The target is a bacterial ParE-like toxin domain, from a type II toxin-antitoxin system.

Target sequence: MKIFQMMRFKNYAKKLPRHFQQVVLDAVEDIMANPDAGELKKGDLAGFRVHKFTMGRQLILMAYKVENDSLVLYQAGPHENFYKNLKRYLKEIGG

The site is mostly helical. Target Phe9, Ala13, Val24, Leu25 and Met32 offer nonpolar surface, Lys10, Lys14 and Arg18 are positive, and Asp26 and Glu29 are negative. Gln21 and Gln22 lie on a helix too, while Lys2, Ile3 and Gln5 belong to a nearby strand.

The binder is a nanobody with binding loops CDR1, CDR2 and CDR3, numbered sequentially along the chain rather than by an antibody scheme.

Starting binder: QVQLQESGGGLVQAGGSLRLSCAASAAISRFDAMGWYRQAPGKERAAAAAALRGRVFYAADSVKGRFTISRDNAKNTVYLQMNSLKPEDTAVYYCAALSLFGDDPAYWGQGTQVTVSS

Predicted structure:
Amino acid sequence: MKIFQMMRFKNYAKKLPRHFQQVVLDAVEDIMANPDAGELKKGDLAGFRVHKFTMGRQLILMAYKVENDSLVLYQAGPHENFYKNLKRYLKEIGG
Amino acid sequence: QVQLQESGGGLVQAGGSLRLSCAASAAISRFDAMGWYRQAPGKERAAAAAALRGRVFYAADSVKGRFTISRDNAKNTVYLQMNSLKPEDTAVYYCAALSLFGDDPAYWGQGTQVTVSS
């Protein structure tokens, strides 16, 4: 299974301290082991799954898709405004 | 910078096994991914297998089920276990260290020759 990361995901992860980057890597490895673990979303976010994990004292959400034997990482961040921000991002990259 | 050195190549008969090692001059926990690439005579260098720390995220169809990546963080070493070797596995094998989230370039070893006779 190949891994791709959209620019928003890469920019978020890039800014984290290294020890938090390793927490994100743990989360990526978890969904590689079980791609269906994330909650399947509907409506405007149809086709996306969201995986949750703890980083420090925060709950972090990670939005991804599995397409053609590839894992595509779209966004990670705290729960507050997560879905609003994701919907905005998808409009920006979709046109 | 980071230096990678492969070892363990050699001549082996078809059906045999080899274990390649890749020693790093820095802690391998620093990198997000480690991979093994190979270049067969007259061909371009291509990925054989790659792992995100402890989990394989890529294996070429030609090596699936036969090649296994592992690591020993204490020794700063990554391994490629190659089983059921075929003549078409003959190539120079290169170790690579990758950063997924940072801007660091990929680091490459100098290569080790693997030759599989029929």

All structures and outcomes here are a model's predictions, unverified by experiment. Each step applies one or more swaps to the running best, beginning with this starting binder.

## Step 1: Phe57→Ile and Ser99→Asn

Binder Phe57, in CDR2, rests against target Met32, while Ser99, in CDR3, has no lasting contact. With Ile and Asn in their places, the design ranks better and becomes the running best. Ile57 keeps Met32 and adds side-chain packing and a backbone-to-backbone hydrogen bond with target Ile3. Asn99 hydrogen-bonds to target Arg18, and binder Asp103 gains a salt bridge to target Lys10. Either swap could be responsible.

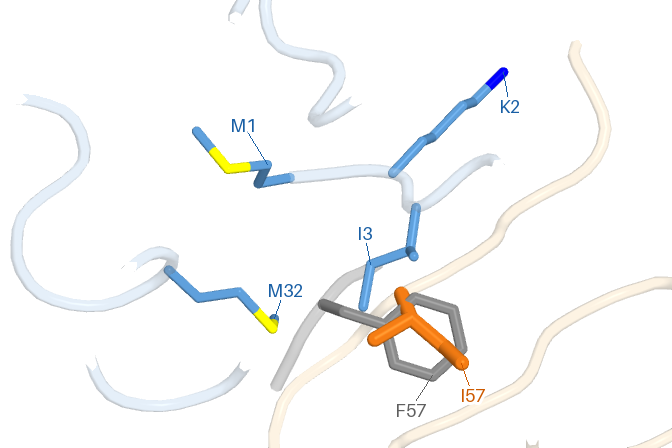
Phe57→Ile beside target Met1, Lys2, Ile3 and Met32, with the old side chain gray, the new one orange and target residues blue. Each close-up shows one of several predicted models, with close polar atoms joined by dashes; only those that persist from model to model count as bonds in the text.

## Step 2: Arg53→Tyr and Leu100→Glu

In CDR2, Arg53 forms salt bridges with target Asp26 and Glu29 and lies against Leu25. In CDR3, Leu100 also touches target Leu25 and hydrogen-bonds through its backbone to Gln5. The variant ranks far worse, and the model cannot place it reliably. Tyr cannot supply the positive charge and Glu puts a charge beside nonpolar surface, so both are plausible culprits.

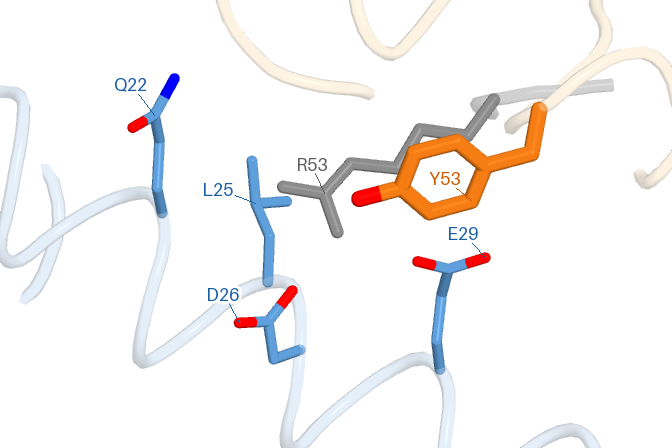
Arg53→Tyr, laid onto the earlier design's pose, with target Gln22, Leu25, Asp26 and Glu29.

## Step 3: Tyr58→Val and Asp103→Tyr

Tyr58 of CDR2 only grazes target Lys2, whereas Asp103 of CDR3 pairs with target Lys10 and Lys14. The ranking is essentially unchanged, and the running best stays. Neither new residue holds a steady contact. Elsewhere, binder Phe101 gains a backbone hydrogen bond to target Gln21, and Leu52 replaces Leu100 against target Leu25. Such adjustments may offset the lost salt bridges, which are evidently dispensable in this variant.

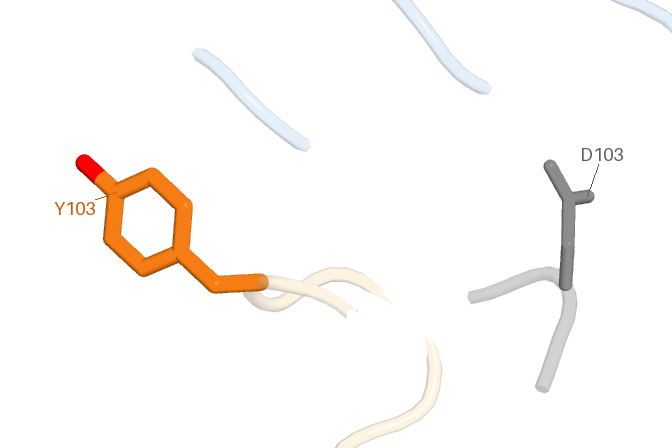
Asp103→Tyr, with the old binder laid onto the new pose and no target residue close enough to draw.

## Step 4: Gly102→Ser

Gly102, in CDR3, brushes target Lys10. Serine here is predicted to boost binding and is carried forward. It makes the same faint contact, although binder Leu52 now meets target Leu25. Serine allows fewer backbone shapes than glycine, so it may steady the loop.

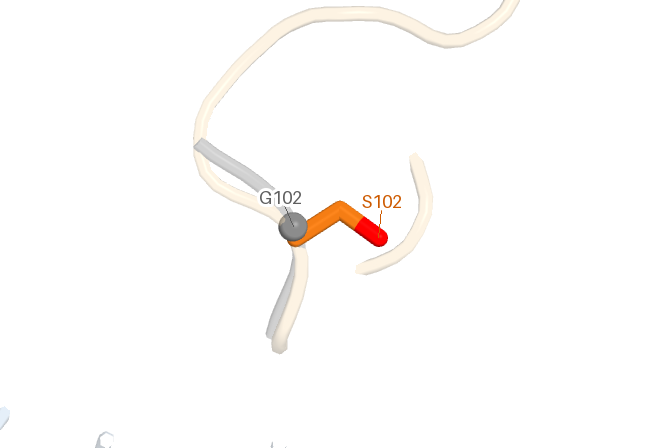
Gly102→Ser, with no target residue near enough to be shown.

## Step 5: Phe31→Thr and Ile57→Asp

Phe31, in CDR1, makes only glancing contact with target Arg18, and Ile57 sits against target Ile3. This pair underperforms badly in silico and is dropped. No trustworthy pose emerges. Asp57 would bring a charge to a nonpolar patch, while losing the Phe31 ring might unsettle CDR1, but the effects cannot be separated.

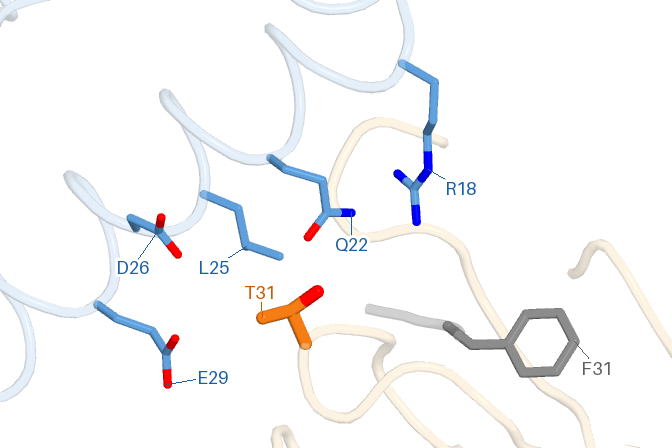
Phe31→Thr, placed on the earlier design's pose, with target Arg18, Gln22, Leu25, Asp26 and Glu29.

## Step 6: Phe101→Glu

The ring of CDR3's Phe101 nestles among target Gln5, Phe9, Ala13, Gln21, Val24 and Leu25. With Glu there, the design is expected to be a much weaker binder, and its position on the target becomes uncertain. Glutamate probably cannot replace the ring's packing, and burying its charge in this largely nonpolar pocket would be costly.

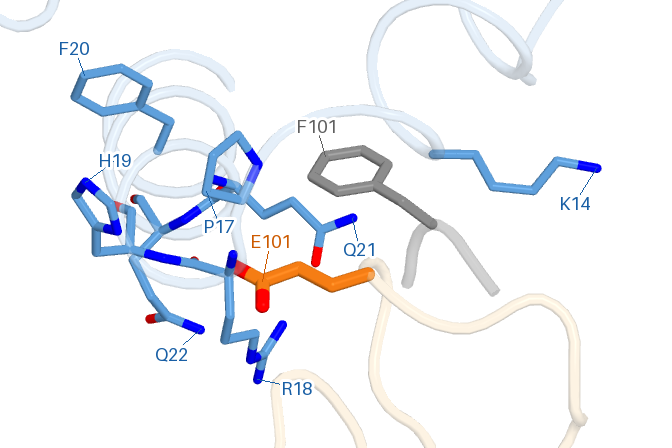
Phe101→Glu, overlaid on the earlier design's pose, with target Lys14 and the stretch from Pro17 to Gln22.

## Step 7: Asp32→Trp and Val56→Ile

Asp32, in CDR1, makes a salt bridge with target Arg18, hydrogen-bonds to Gln22 and touches Leu25. Val56, in CDR2, just reaches target Met1. The modelled interaction gets weaker, so neither swap is kept. Trp32 merely skims Arg18, Ile56 has no steady partner, and binder Arg53 loses contacts with target Gln22 and Leu25. Disruption of the polar network around Asp32 is the likelier cause, though that swap is not tested alone.

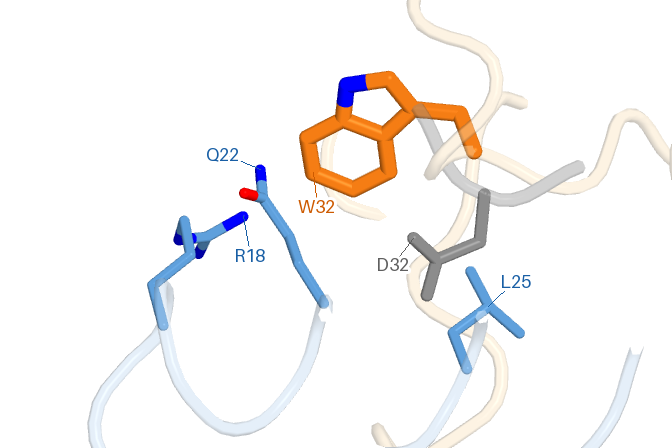
Asp32→Trp with target Arg18, Gln22 and Leu25.

## Step 8: Asn99→Gln

Asn99 both hydrogen-bonds to target Arg18 and leans against it. Lengthening it to Gln ranks worse. The hydrogen bond survives but the packing does not, which suggests that the shorter amide fits this space more snugly.

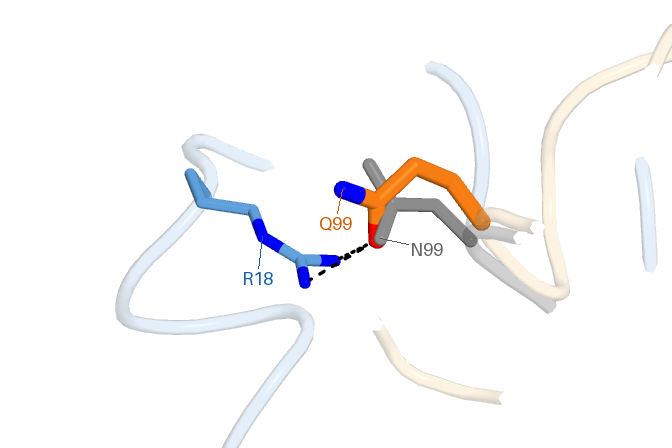
Asn99→Gln next to target Arg18.

## Step 9: Ala33→Val

Ala33, in CDR1, has no regular contact with the target. The valine variant outperforms the running best by a wide margin in silico and replaces it. Val33 has no steady contact either, but binder Phe101 gains a backbone hydrogen bond to target Gln21, Asp103 settles against target Lys14, and binder Lys64 no longer sits near the like-charged target Lys2. The larger side chain may brace the loops from within, though contacts alone do not explain so large a gain.

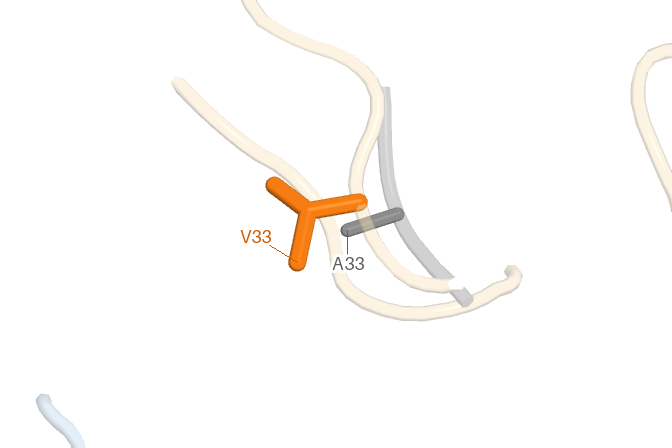
Ala33→Val, with no target residue within drawing range.

## Step 10: Phe101→Tyr

Phe101 fills its pocket and now also has the backbone bond to target Gln21. Adding a hydroxyl to the ring is predicted to diminish binding, so Phe stays. Tyr101 hydrogen-bonds to target Gln5 and touches Lys14, but loses Phe9 and Val24. The polar tip seems to draw the ring away from these nonpolar partners, a loss the new bond does not repay.

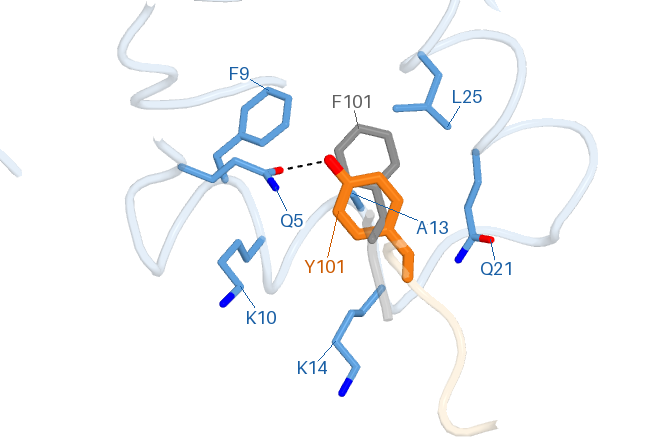
Phe101→Tyr among target Gln5, Phe9, Lys10, Ala13, Lys14, Gln21 and Leu25.

## Step 11: Gly54→Asp and Ala106→Pro

Neither Gly54, in CDR2, nor Ala106, in CDR3, engages the target steadily. With both swapped, the modelled interaction gets stronger, and this becomes the running best. The contacts are unchanged and offer no explanation. Replacing glycine or introducing proline can each stiffen a loop, but that is conjecture here, and neither swap can be credited individually.

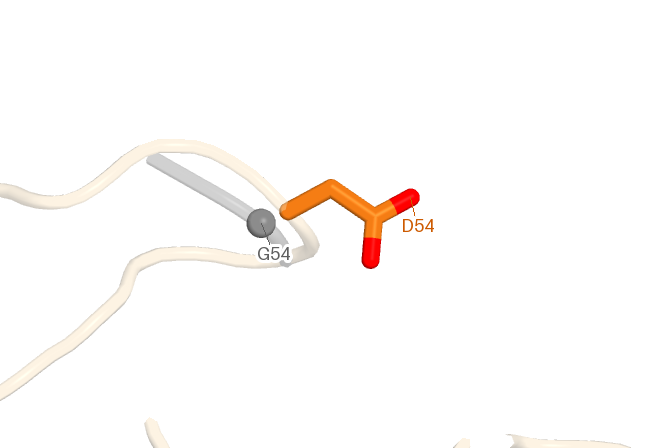
Gly54→Asp, with no target residue close enough to appear.

## Step 12: Arg53→Lys

Arg53 bridges target Asp26 and Glu29, lies against Leu25 and hydrogen-bonds to Gln22, including its backbone. The Lys variant is expected to be a weaker binder and is set aside. Lys53 keeps the salt bridges but loses the bonds to Gln22. Binder Asp32 also lets go of Gln22, and binder Arg55 loses its salt bridge to Glu29. Charge alone appears insufficient: arginine's broad guanidinium group can donate hydrogen bonds in more directions.

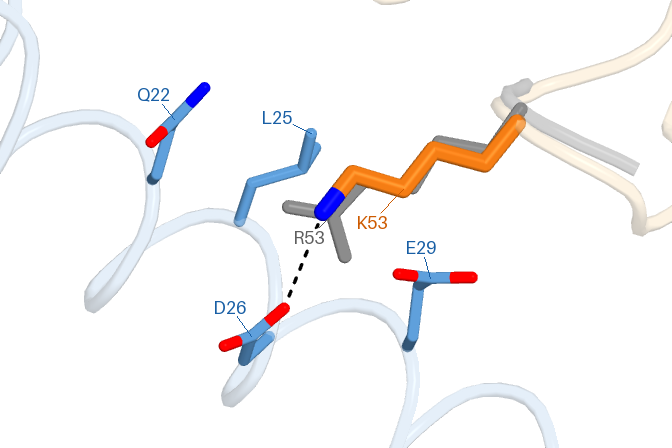
Arg53→Lys with target Gln22, Leu25, Asp26 and Glu29.

## Step 13: Phe101→Thr

Here the ring that spans the pocket from target Phe9 to Leu25 gives way to a small polar side chain. The design ranks far worse. Thr101 retains only target Ala13 and Gln21 and hydrogen-bonds to Arg18, while binder Asn99 loses its own bond to Arg18. Together with Glu and Tyr, this points to a pocket that prefers a large, wholly nonpolar occupant.

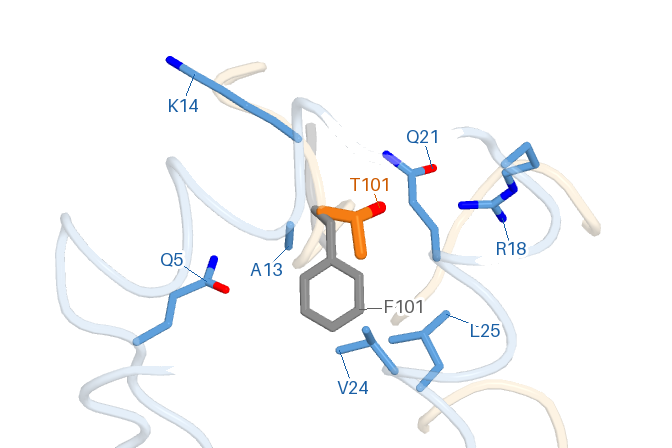
Phe101→Thr amid target Gln5, Ala13, Lys14, Arg18, Gln21, Val24 and Leu25.

## Step 14: Asn99→Thr

Asn99 holds its hydrogen bond to target Arg18. Threonine in its place underperforms in silico, leaving the running best as it is. Thr99 makes only slight contact with Arg18. It is probably too short to bond well, whereas Gln reaches but apparently fits less closely.

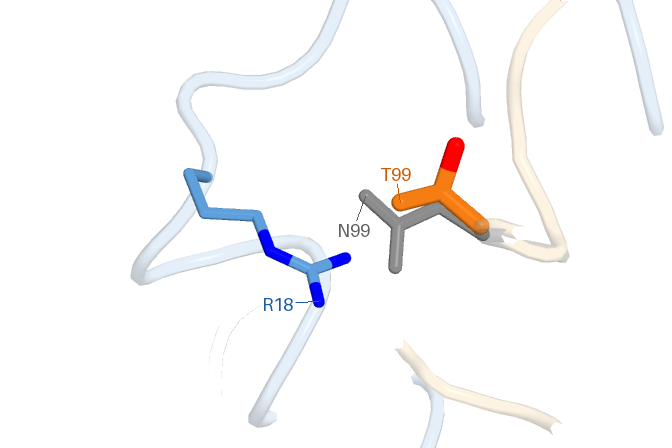
Asn99→Thr beside target Arg18.

## Step 15: Tyr58→Phe and Asp103→Gln

Tyr58 rests on target Lys2, and Asp103 forms salt bridges with target Lys10 and Lys14. These swaps together are predicted to diminish binding and are not kept. Phe58 still touches Lys2 and Gln103 touches Lys14, but the salt bridges vanish. So do the bonds from binder Ser102's backbone to target Lys10 and from Arg53 to the backbone of target Gln22. The lost charge may matter, but step 3 removes it without a net penalty, so the cause remains uncertain.

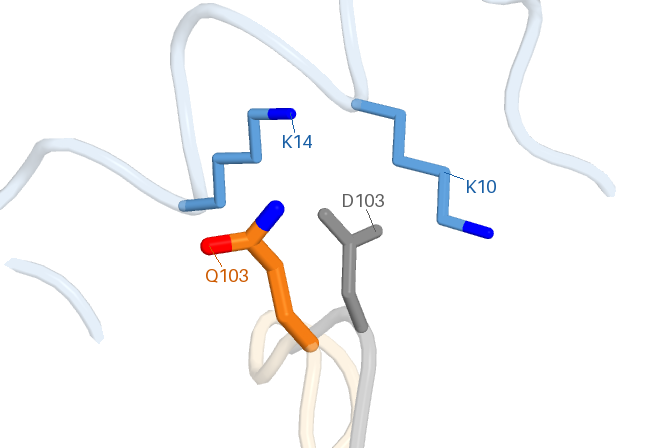
Asp103→Gln with target Lys10 and Lys14.

## Step 16: Arg53→Lys and Ser102→Lys

Arg53 links target Gln22, Leu25, Asp26 and Glu29, while the backbone of Ser102 hydrogen-bonds to target Lys10. With lysine at both positions, the modelled interaction gets much weaker. Lys53 again loses Gln22, Lys102 hardly reaches Lys10, and binder Phe101 loses its backbone bond to target Gln21. Since Arg53→Lys alone costs less, Lys102 probably adds to the damage, perhaps through repulsion from target Lys10 and Lys14.

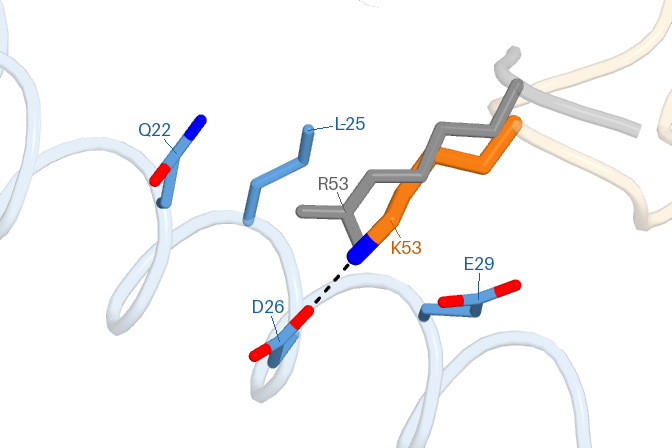
Arg53→Lys, in the double swap, with target Gln22, Leu25, Asp26 and Glu29.

## The resulting design

The overall best comes from step 11 and carries Ala33→Val, Gly54→Asp, Phe57→Ile, Ser99→Asn, Gly102→Ser and Ala106→Pro. It ranks far better than the start, and its interface is predicted with confidence.

Final binder: QVQLQESGGGLVQAGGSLRLSCAASAAISRFDVMGWYRQAPGKERAAAAAALRDRVIYAADSVKGRFTISRDNAKNTVYLQMNSLKPEDTAVYYCAALNLFSDDPPYWGQGTQVTVSS

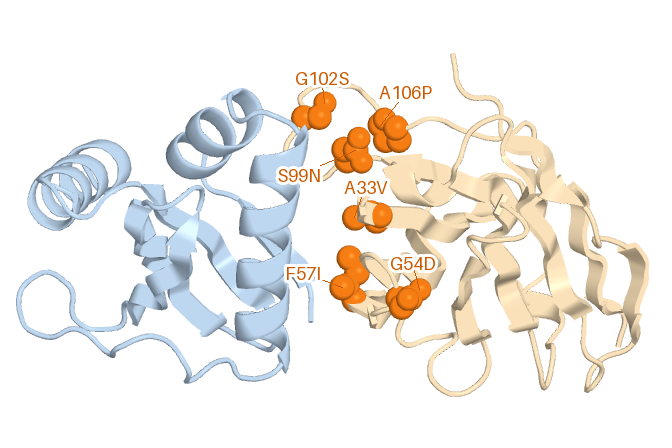
The whole final complex, with the target pale blue, the binder pale orange and side chains that differ from the start as orange spheres.

## What the target wants

The predictions favor a large nonpolar ring at binder position 101, against target Phe9, Ala13, Val24 and Leu25. Phe does best there, and charged, small or hydroxyl-tipped replacements are to be avoided. They also favor Arg over Lys at binder position 53, where it joins target Asp26, Glu29 and Gln22, and Asn over Gln or Thr at position 99, facing target Arg18.

Paired swaps give softer support for binder Asp32 opposite target Arg18, and for nonpolar Ile57 and Leu100 near target Met32 and Ile3, where acidic replacements look risky. Binder Asp103 complements target Lys10 and Lys14, though its value is less certain, and neighboring position 102 appears to suit Ser rather than Gly or a positive charge.

Residues with no steady target contact count as well. The predictions strongly favor binder Val33, and also Asp54 with Pro106 as a pair, possibly because they support the loops that meet the target.